# Reshaping an antibody against a DUF2249 domain-containing protein

Target, a DUF2249 domain-containing protein from Pseudomonadota: MPSHELDLRHLEAPEPMVRALDAANRLAPGGAVAIVAPRLPRPLLMELAHMGFDAEPEEAQADGSVRVVIRRPDDAETAA

Starting antibody Fv, with VH and VL each numbered sequentially: VH: EVQLVESGGGLIQPGGSLRLSCAASGFEFEDAFMSWVRQAPGKGLEWVSVIFDDGNKHYADSVKGRFTISRDNSKNTLYLQMSSLRAEDTAVYYCARHLALWPEYWGQGTMVTVSS VL: DIQMTQSPFTLSASVGDRVTITCRASQSIRRSLNWYQQKPGKAPKLLIYAATRLASGVPSRFSGSESGTDFTLTISSLQPEDFATYYCQQRYPAPYTFGQGTKVEIK

The predicted pose of the binder on its target:
């Protein structure tokens, strides 16, 4: 489980995506971070996949927000 | 297949108004960040405006107060309402769909000529 | 606003040459830099995103690098289809400014 969570629900576009990508880029190999976006962030999920991250959106909350766990794979595993 | 088709360009006098449209297909339009980028004849690319999925907008200083970007998600269409047109607005106007924060897919452009 | 200073404005080269184009940001943009290729009468095409990453379908002879606020596009062996104008663009923060462009011409 990630050790911390970024609540991005109060931000206007494009800040949720900007901050989520920044957090992902800071992950060490095997690291993870959770974000809470104001809605299902499909463009973010596509970009994370292109960058080689695992991103697991959870079921939308009552307010429409979505928690996403972003994981950076271990470099040895992704190099295979 | 992503497709973006711009229309609405033409010849207009200074001070006039024009509305550009961009018909989009091949992706979930309501989730996309969309931009207008222009290119004056023989010149480089100039970003004009962006509209995000939540409707938030930004404009280049050169067009603030004169241009309005908007979207109609039910029609998969992006718009640029241009008013108080000047000769320096003469350009090909491209519609672009962003992957994340950058333009990735571009239309073929529509020409706007502002001349007396 | 962040200014993107691109050099050279024009570059003459032959097929097979190694071509290097430079773009300098007026302040840190945290790798938020793209490179685009544009041929006459055509819309721009994304080549490189996030300073160093190849866009889908782009040949491996294209590469991007960065050092601080200096960004470089390299074509390792120029092909006939690579004669075009190349633009850098910074994409954070707004406004999303372009460099002035580099026209790569046949020698």
């Amino acid at each position: 489980m990630p050790s911390h969570e970024l609540d991005l629900r109060h931000l206007e576009a494009p800040e949720p995506m900007v901050r989520a990508l920044d957090a992902a880029n800071r992950l060490a190999p095997g690291g993870a971070v959770a974000i809470v976006a104001p809605r299902l962030p499909r463009p973010l999920l596509m970009e994370l996949a292109h960058m080689g991250f695992d991103a697991e959106p959870e079921e939308a909350q009552a307010d429409g927000s979505v928690r996403v766990v972003i994981r950076r794979p271990d470099d040895a595993e992704t190099a295979a | 297949e992503v497709q973006l088709v711009e229309s609405g360009g033409g010849l207009i006098q200074p001070g006039g108004s024009l509305r550009l449209s961009c018909a989009a297909s091949g992706f979930e339009f309501e989730d996309a960040f969309m931009s207008w980028v222009r290119q004056a004849p023989g010149k480089g690319l100039e970003w004009v405006s962006v509209i995000f999925d939540d409707g938030n907008k930004h404009y280049a200083d050169s067009v603030k107060g004169r241009f309005t970007i908007s979207r109609d998600n039910s029609k998969n269409t992006l718009y640029l309402q241009m008013s108080s047109l000047r000769a320096e607005d003469t350009a090909v106007y491209y519609c672009a769909r962003h992957l994340a924060l950058w333009p990735e897919y571009w239309g073929q452009g529509t020409m706007v000529t502002v001349s007396s | 606003d962040i200014q993107m200073t691109q050099s050279p404005f024009t570059l003459s080269a032959s097929v097979g040459d190694r071509v290097t184009i430079t773009c300098r940001a007026s302040q840190s943009i945290r790798r938020s830099l793209n490179w685009y290729q544009q041929k006459p009468g055509k819309a721009p095409k994304l080549l490189i995103y996030a300073a160093t990453r190849l866009a889908s379908g782009v040949p491996s002879r294209f590469s991007g690098s960065e050092s601080g606020t200096d960004f470089t596009l390299t074509i390792s062996s120029l092909q006939p289809e690579d004669f075009a104008t190349y633009y850098c663009q910074q994409r954070y923060p707004a406004p999303y400014t372009f460099g002035q462009g580099t026209k790569v011409e046949i020698k």

Every structure and every effect on binding here is a computational call, based on how a structure prediction model judges the interface rather than on a measurement.

## The VH loops

Problem: In trial 1, what does VH A100G do in CDR-H3?

Solution: It is predicted to boost binding. VH Ala100 rests against the target's Met17, whereas glycine only grazes target Met17, Pro43 and Glu47. Meanwhile, VH Phe33 gains a contact with target Pro43. Removing the methyl group may let the surrounding residues settle more snugly. This variant becomes the working design.

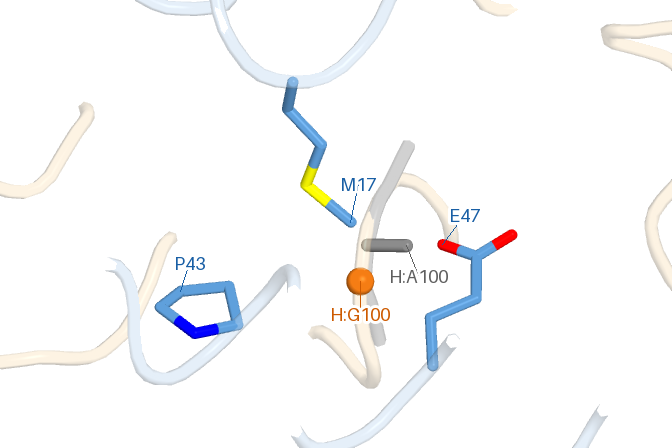
VH A100G beside target Met17, Pro43 and Glu47, with the old side chain in gray, the new residue in orange and the target's residues in blue. The close-ups each come from a single predicted structure, whose polar contacts are dashed; only those that persist from model to model count as bonds in the text.

Problem: How does trial 2 fare with VH F52W and VH D54K, both in CDR-H2?

Solution: The pair is predicted to diminish binding sharply and is dropped. VH Phe52 lies against Ala13 and Pro14 in a target loop, while VH Asp54 touches that alanine and hydrogen-bonds to its backbone. The variant cannot be placed reliably, so its contacts are unknown. A larger ring, a reversed charge or both may disturb the fit.

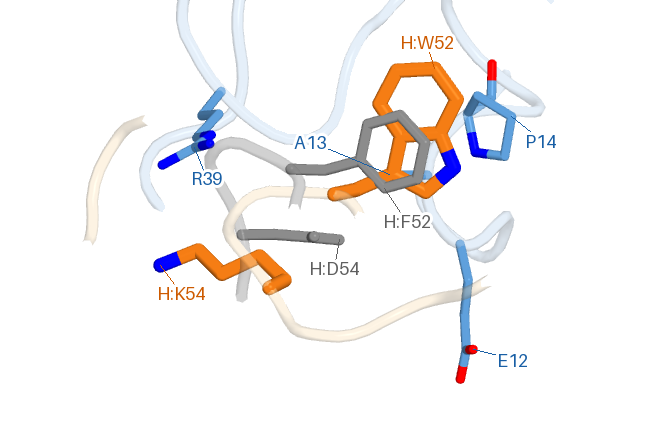
VH F52W and D54K with target Glu12, Ala13, Pro14 and Arg39.

Problem: What comes of trial 3, with VH D31Y in CDR-H1 and VH F52Y in CDR-H2?

Solution: Together they are predicted to boost binding. VH Asp31 forms a salt bridge with target Arg42; tyrosine gives that up but still leans on the arginine and also reaches target Leu40. VH Tyr52 keeps the old ring's contacts with target Ala13 and Pro14. Salt bridges appear between VH Glu28 and target Arg42 and between VH Asp54 and target Arg39, perhaps compensating for the lost one. Neither change can be credited alone, and both join the working design.

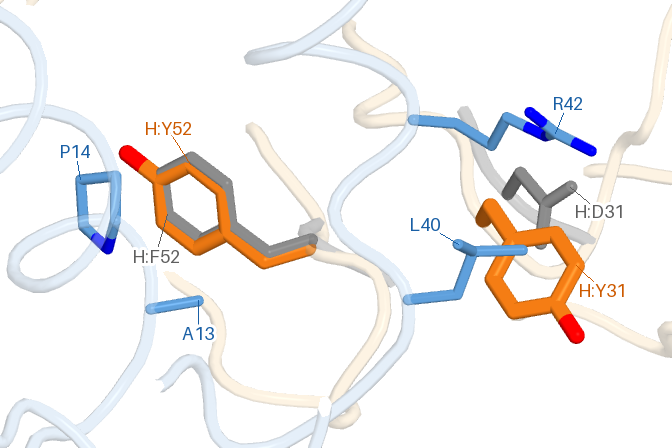
VH D31Y and F52Y with target Ala13, Pro14, Leu40 and Arg42.

Problem: What happens when trial 4 puts VH Y52N and VH N56G into CDR-H2?

Solution: Predicted binding diminishes greatly, and neither change is kept. VH Tyr52 covers target Ala13 and Pro14, and VH Asn56 hydrogen-bonds to that alanine's backbone. No dependable pose emerges, but asparagine is probably a poor substitute for a broad ring, and glycine has no side chain to offer a hydrogen bond.

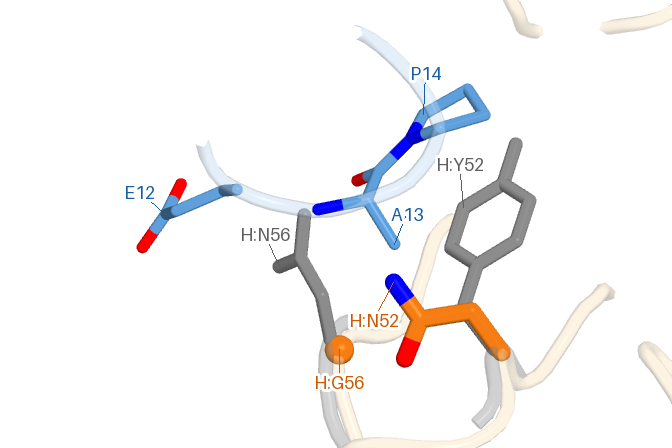
VH Y52N and N56G, laid onto the earlier pose, near target Glu12, Ala13 and Pro14.

Problem: In trial 5, what is the effect of VH E28Y in CDR-H1 with VH L101F in CDR-H3?

Solution: These changes are predicted to diminish binding severely. VH Glu28 pairs with target Arg42, and VH Leu101 nestles against Met17 on a target helix. Tyrosine lacks the charge for that pairing, and phenylalanine may be too bulky, although the variant's placement is too uncertain to tell. The working design stands.

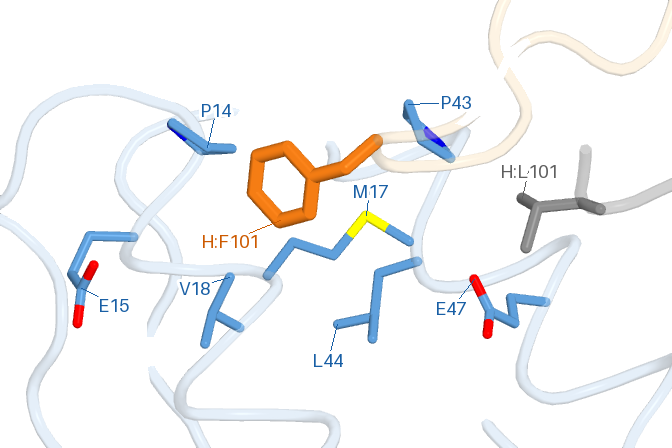
VH L101F, laid onto the earlier pose, near target Pro14, Met17, Val18 and Pro43.

Problem: Where does trial 6 lead, with VH L101A and the framework change VL Y49F?

Solution: It is predicted to diminish binding by a wide margin and is set aside. Beforehand, VH Leu101 meets target Met17, while VL Tyr49 touches target His50 and hydrogen-bonds to its backbone. The new contacts are unresolved. Alanine's shorter reach and phenylalanine's missing hydroxyl are both plausible costs.

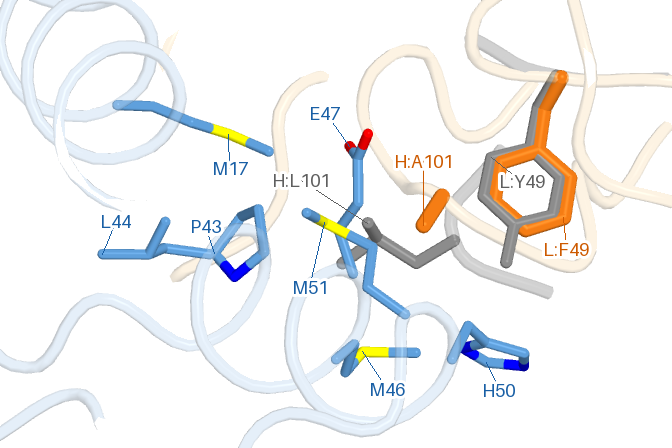
VH L101A and VL Y49F, laid onto the earlier pose, near target Met17, Glu47, His50 and Met51.

Problem: How does CDR-H1 respond to VH E28T and VH F33N in trial 7?

Solution: Binding is predicted to diminish steeply, so both are discarded. Threonine cannot reproduce the salt bridge from VH Glu28 to target Arg42. Small, polar asparagine also seems ill suited to replace VH Phe33 against the target's nonpolar Met17 and Pro43. Without a trustworthy pose, these remain inferences.

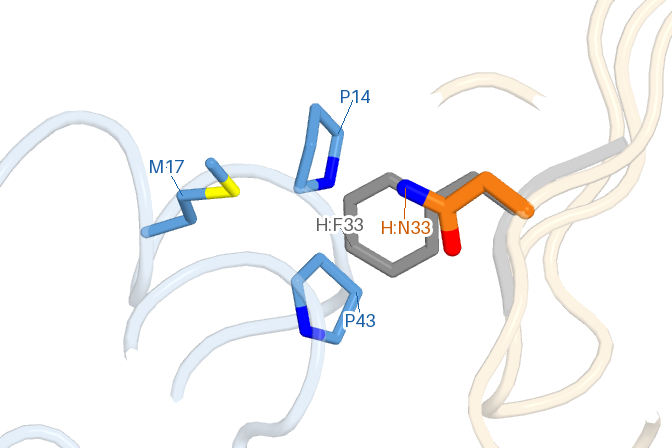
VH F33N, laid onto the earlier pose, near target Pro14, Met17 and Pro43.

Problem: What about trial 8, combining VH D54W and VH L101V?

Solution: The combination is predicted to diminish binding heavily and is not kept. VH Asp54 engages both the Ala13 backbone and the Arg39 charge on the target, a polar role that tryptophan is unlikely to fill. Valine may fall short of target Met17, which VH Leu101 reaches. The model offers no reliable arrangement to check either idea.

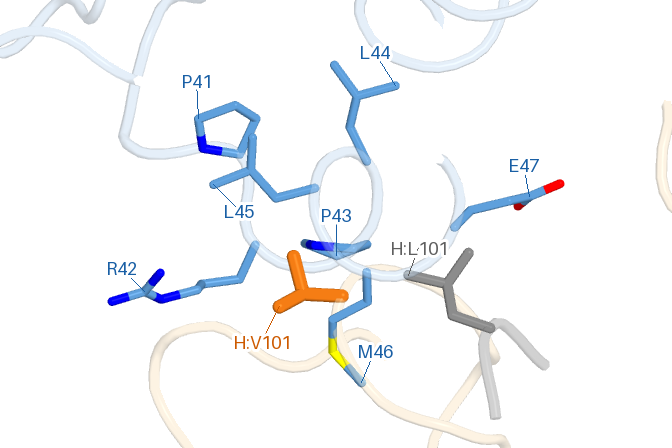
VH L101V, laid onto the earlier pose, near target Pro43, Leu44, Met46 and Glu47.

Problem: What follows from VH E28T and VH N56H in trial 9?

Solution: Predicted binding diminishes drastically, leaving the working design as it is. Threonine removes the charge facing target Arg42, and histidine may not reproduce the hydrogen bond from VH Asn56 to the target's Ala13 backbone. The pose is uncertain, and the two effects cannot be separated.

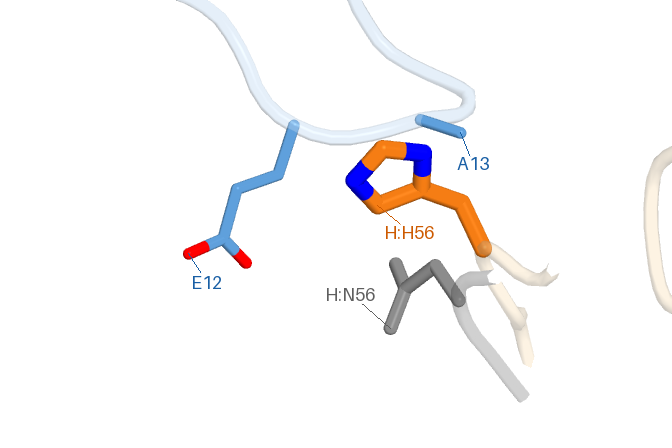
VH N56H with target Glu12 and Ala13.

## CDR-L1 and the other loops around the target's helices

Problem: In trial 10, what does VL R30F do on its own in CDR-L1?

Solution: It is predicted to diminish binding greatly and is dropped. Neither the arginine in the working design nor the new phenylalanine holds a consistent target contact, so the contacts do not explain the result. VL Arg30 does pair with target Asp22 in the starting design, which suggests that its charge may matter.

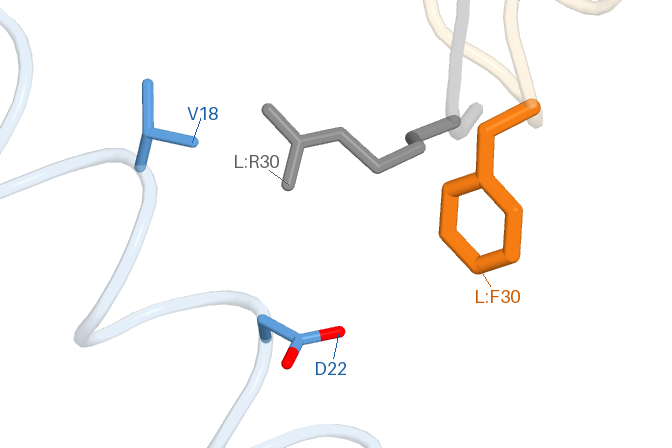
VL R30F with target Val18 and Asp22.

Problem: How do VH D53R in CDR-H2 and VH L101F in CDR-H3 perform in trial 11?

Solution: They are predicted to diminish binding sharply, and neither carries forward. VH Asp53 forms a salt bridge with target Arg39, so arginine could turn attraction into repulsion. Phenylalanine again replaces the leucine touching target Met17. The variant has no well-defined placement, and either change could be responsible.

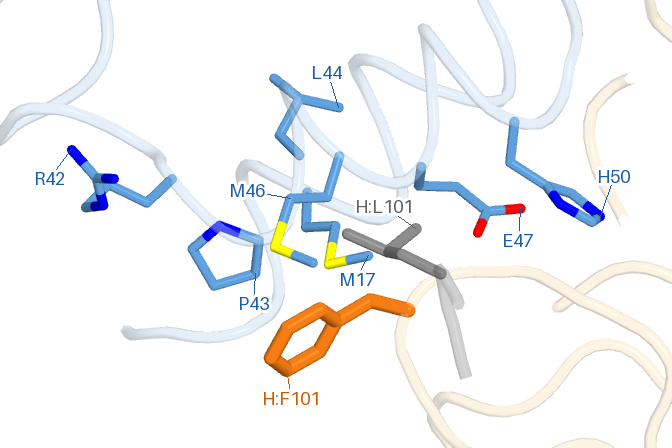
VH L101F with target Met17, Pro43, Met46 and Glu47.

Problem: What does trial 12 yield with VH F33Y in CDR-H1 and VL R31F in CDR-L1?

Solution: This pair is predicted to boost binding. VH Tyr33 preserves the phenylalanine's contacts with target Met17 and Pro43. VL Arg31 has no lasting partner, but VL Phe31 lies against the target's helical Val18, Leu21 and Asp22. Covering the nonpolar valine and leucine is a plausible benefit, though no trial isolates it. Both changes enter the working design.

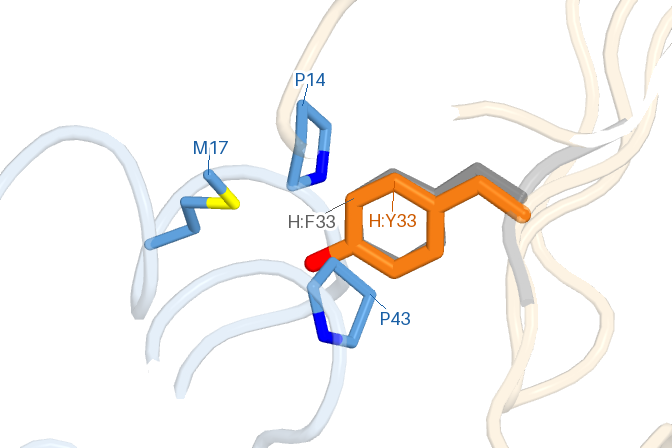
VH F33Y with target Pro14, Met17 and Pro43.

Problem: What happens in trial 13, with VH A32H in CDR-H1 and VL R30L?

Solution: Binding is predicted to diminish, and the pair is set aside. In the working design, VL Arg30 again forms a salt bridge with target Asp22; leucine merely brushes target Val18 and Asp22. VH His32 reaches target Met46, where alanine has no steady contact. VH Leu101 gains a contact with target Leu21 and a backbone hydrogen bond to target Glu47.

However, VH Glu28 loses its salt bridge to target Arg42, VH Tyr31 leaves target Leu40, and VL Tyr92 leaves target Pro14. The losses seem to outweigh the gains.

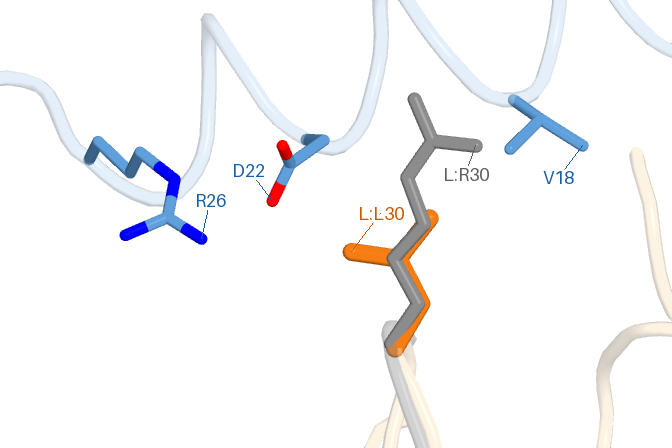
VL R30L near target Val18, Asp22 and Arg26, with the old binder laid onto the new pose.

Problem: How does trial 14 turn out, with VL R30L and the CDR-L2 change VL R53N?

Solution: The changes are predicted to diminish binding and are not kept. VL Arg30 pairs with target Asp22 and VL Arg53 rests on target Met51, while neither replacement holds a stable contact. Arginine probably supplies charge at the first site and reach at the second.

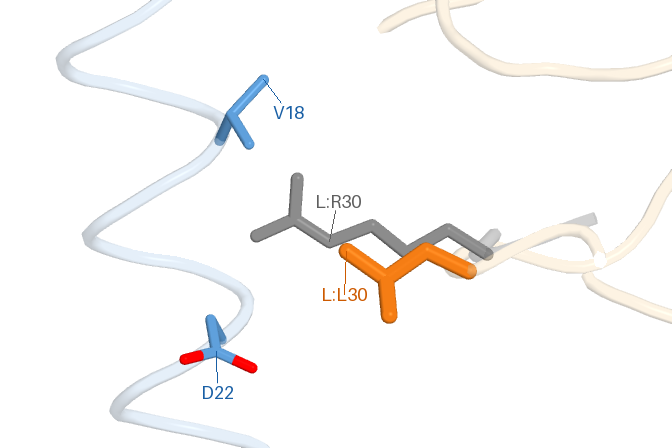
VL R30L with target Val18 and Asp22.

Problem: In trial 15, what does VH A32H do alone?

Solution: It is predicted to diminish binding, so alanine stays. Histidine again adds a contact with target Met46, while VH Tyr33 gains target Pro14 and VH Leu101 gains target Leu21. Yet VH Tyr31 loses target Leu40, as in trial 13. The larger side chain may be nudging its neighbor out of a useful position.

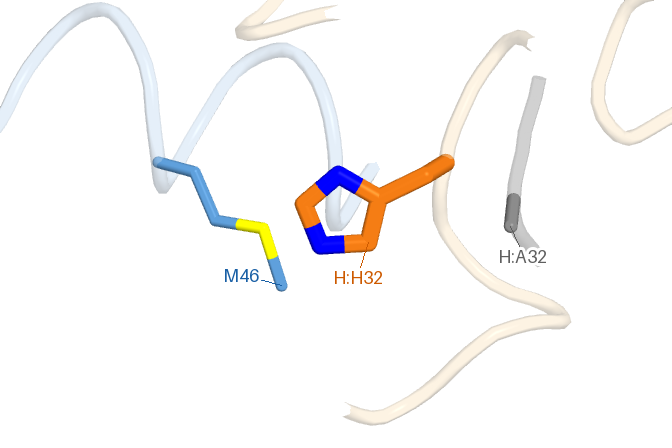
VH A32H with target Met46.

Problem: What results from trial 16, with VL S32F in CDR-L1 and VL Y96W in CDR-L3?

Solution: Together they are predicted to diminish binding, and the working design is unchanged. Unlike serine, VL Phe32 settles against target Val18, but VL Phe31 loses that same contact, suggesting that the rings compete. Neither residue at VL position 96 engages the target consistently.

VH Leu101 gains target Leu21, while VH Tyr31 and Tyr33 lose target Leu40 and Pro43, respectively. VL Arg30 presses against target Asp22 but also sits near the like-charged target Arg26, a possible further cost.

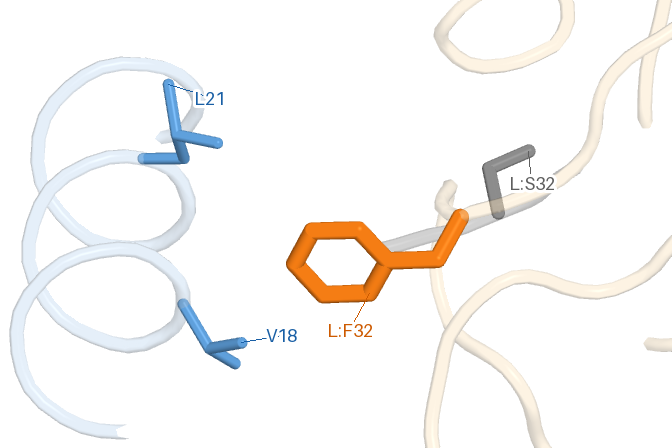
VL S32F near target Val18 and Leu21, with the old binder laid onto the new pose.

## The interface as a whole

The best design comes from trial 12 and carries VH D31Y, F33Y, F52Y and A100G, plus VL R31F. Together these are predicted to boost binding greatly over the start, with moderate confidence in the modelled interface.

Final sequence: VH: EVQLVESGGGLIQPGGSLRLSCAASGFEFEYAYMSWVRQAPGKGLEWVSVIYDDGNKHYADSVKGRFTISRDNSKNTLYLQMSSLRAEDTAVYYCARHLGLWPEYWGQGTMVTVSS VL: DIQMTQSPFTLSASVGDRVTITCRASQSIRFSLNWYQQKPGKAPKLLIYAATRLASGVPSRFSGSESGTDFTLTISSLQPEDFATYYCQQRYPAPYTFGQGTKVEIK

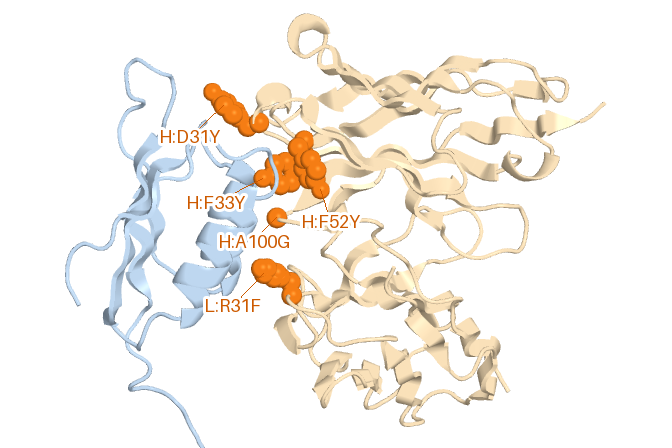
The final complex, with the target in pale blue, the binder in pale orange and side chains that differ from the start as orange spheres.

The predictions favor aromatic rings over the target's nonpolar patches: VH Tyr31 on Leu40, VH Tyr33 on Met17 and Pro43, VH Tyr52 on Ala13 and Pro14, and VL Phe31 on Val18 and Leu21. In CDR-H3 they favor a minimal VH Gly100 beside VH Leu101, which meets target Pro14, Met17 and Val18. VH Leu99 adds packing against target Met46 and His50, VH Trp102 against target Glu47, and VL Arg53 against target Met51.

The favored design also matches the target's charges, with VH Glu28 facing Arg42, VH Asp53 facing Arg39, VL Arg30 facing Asp22 and VL Arg91 facing Glu47. Polar residues supply hydrogen bonds: VH Asp54 and Asn56 to the target's Ala13 backbone, VL Tyr49 to its His50 backbone, and VL Tyr92 to its Glu15.

The predictions argue against hydrophobic replacements for VL Arg30 and against histidine at VH position 32. They also disfavor removing the VH acids at 28, 53 and 54, swapping the VH rings at 33 and 52 for asparagine, replacing VH Asn56 or Leu101, and adding a ring at VL position 32, though that evidence comes only from paired changes. Extra packing appears most useful where it leaves neighboring contacts in place.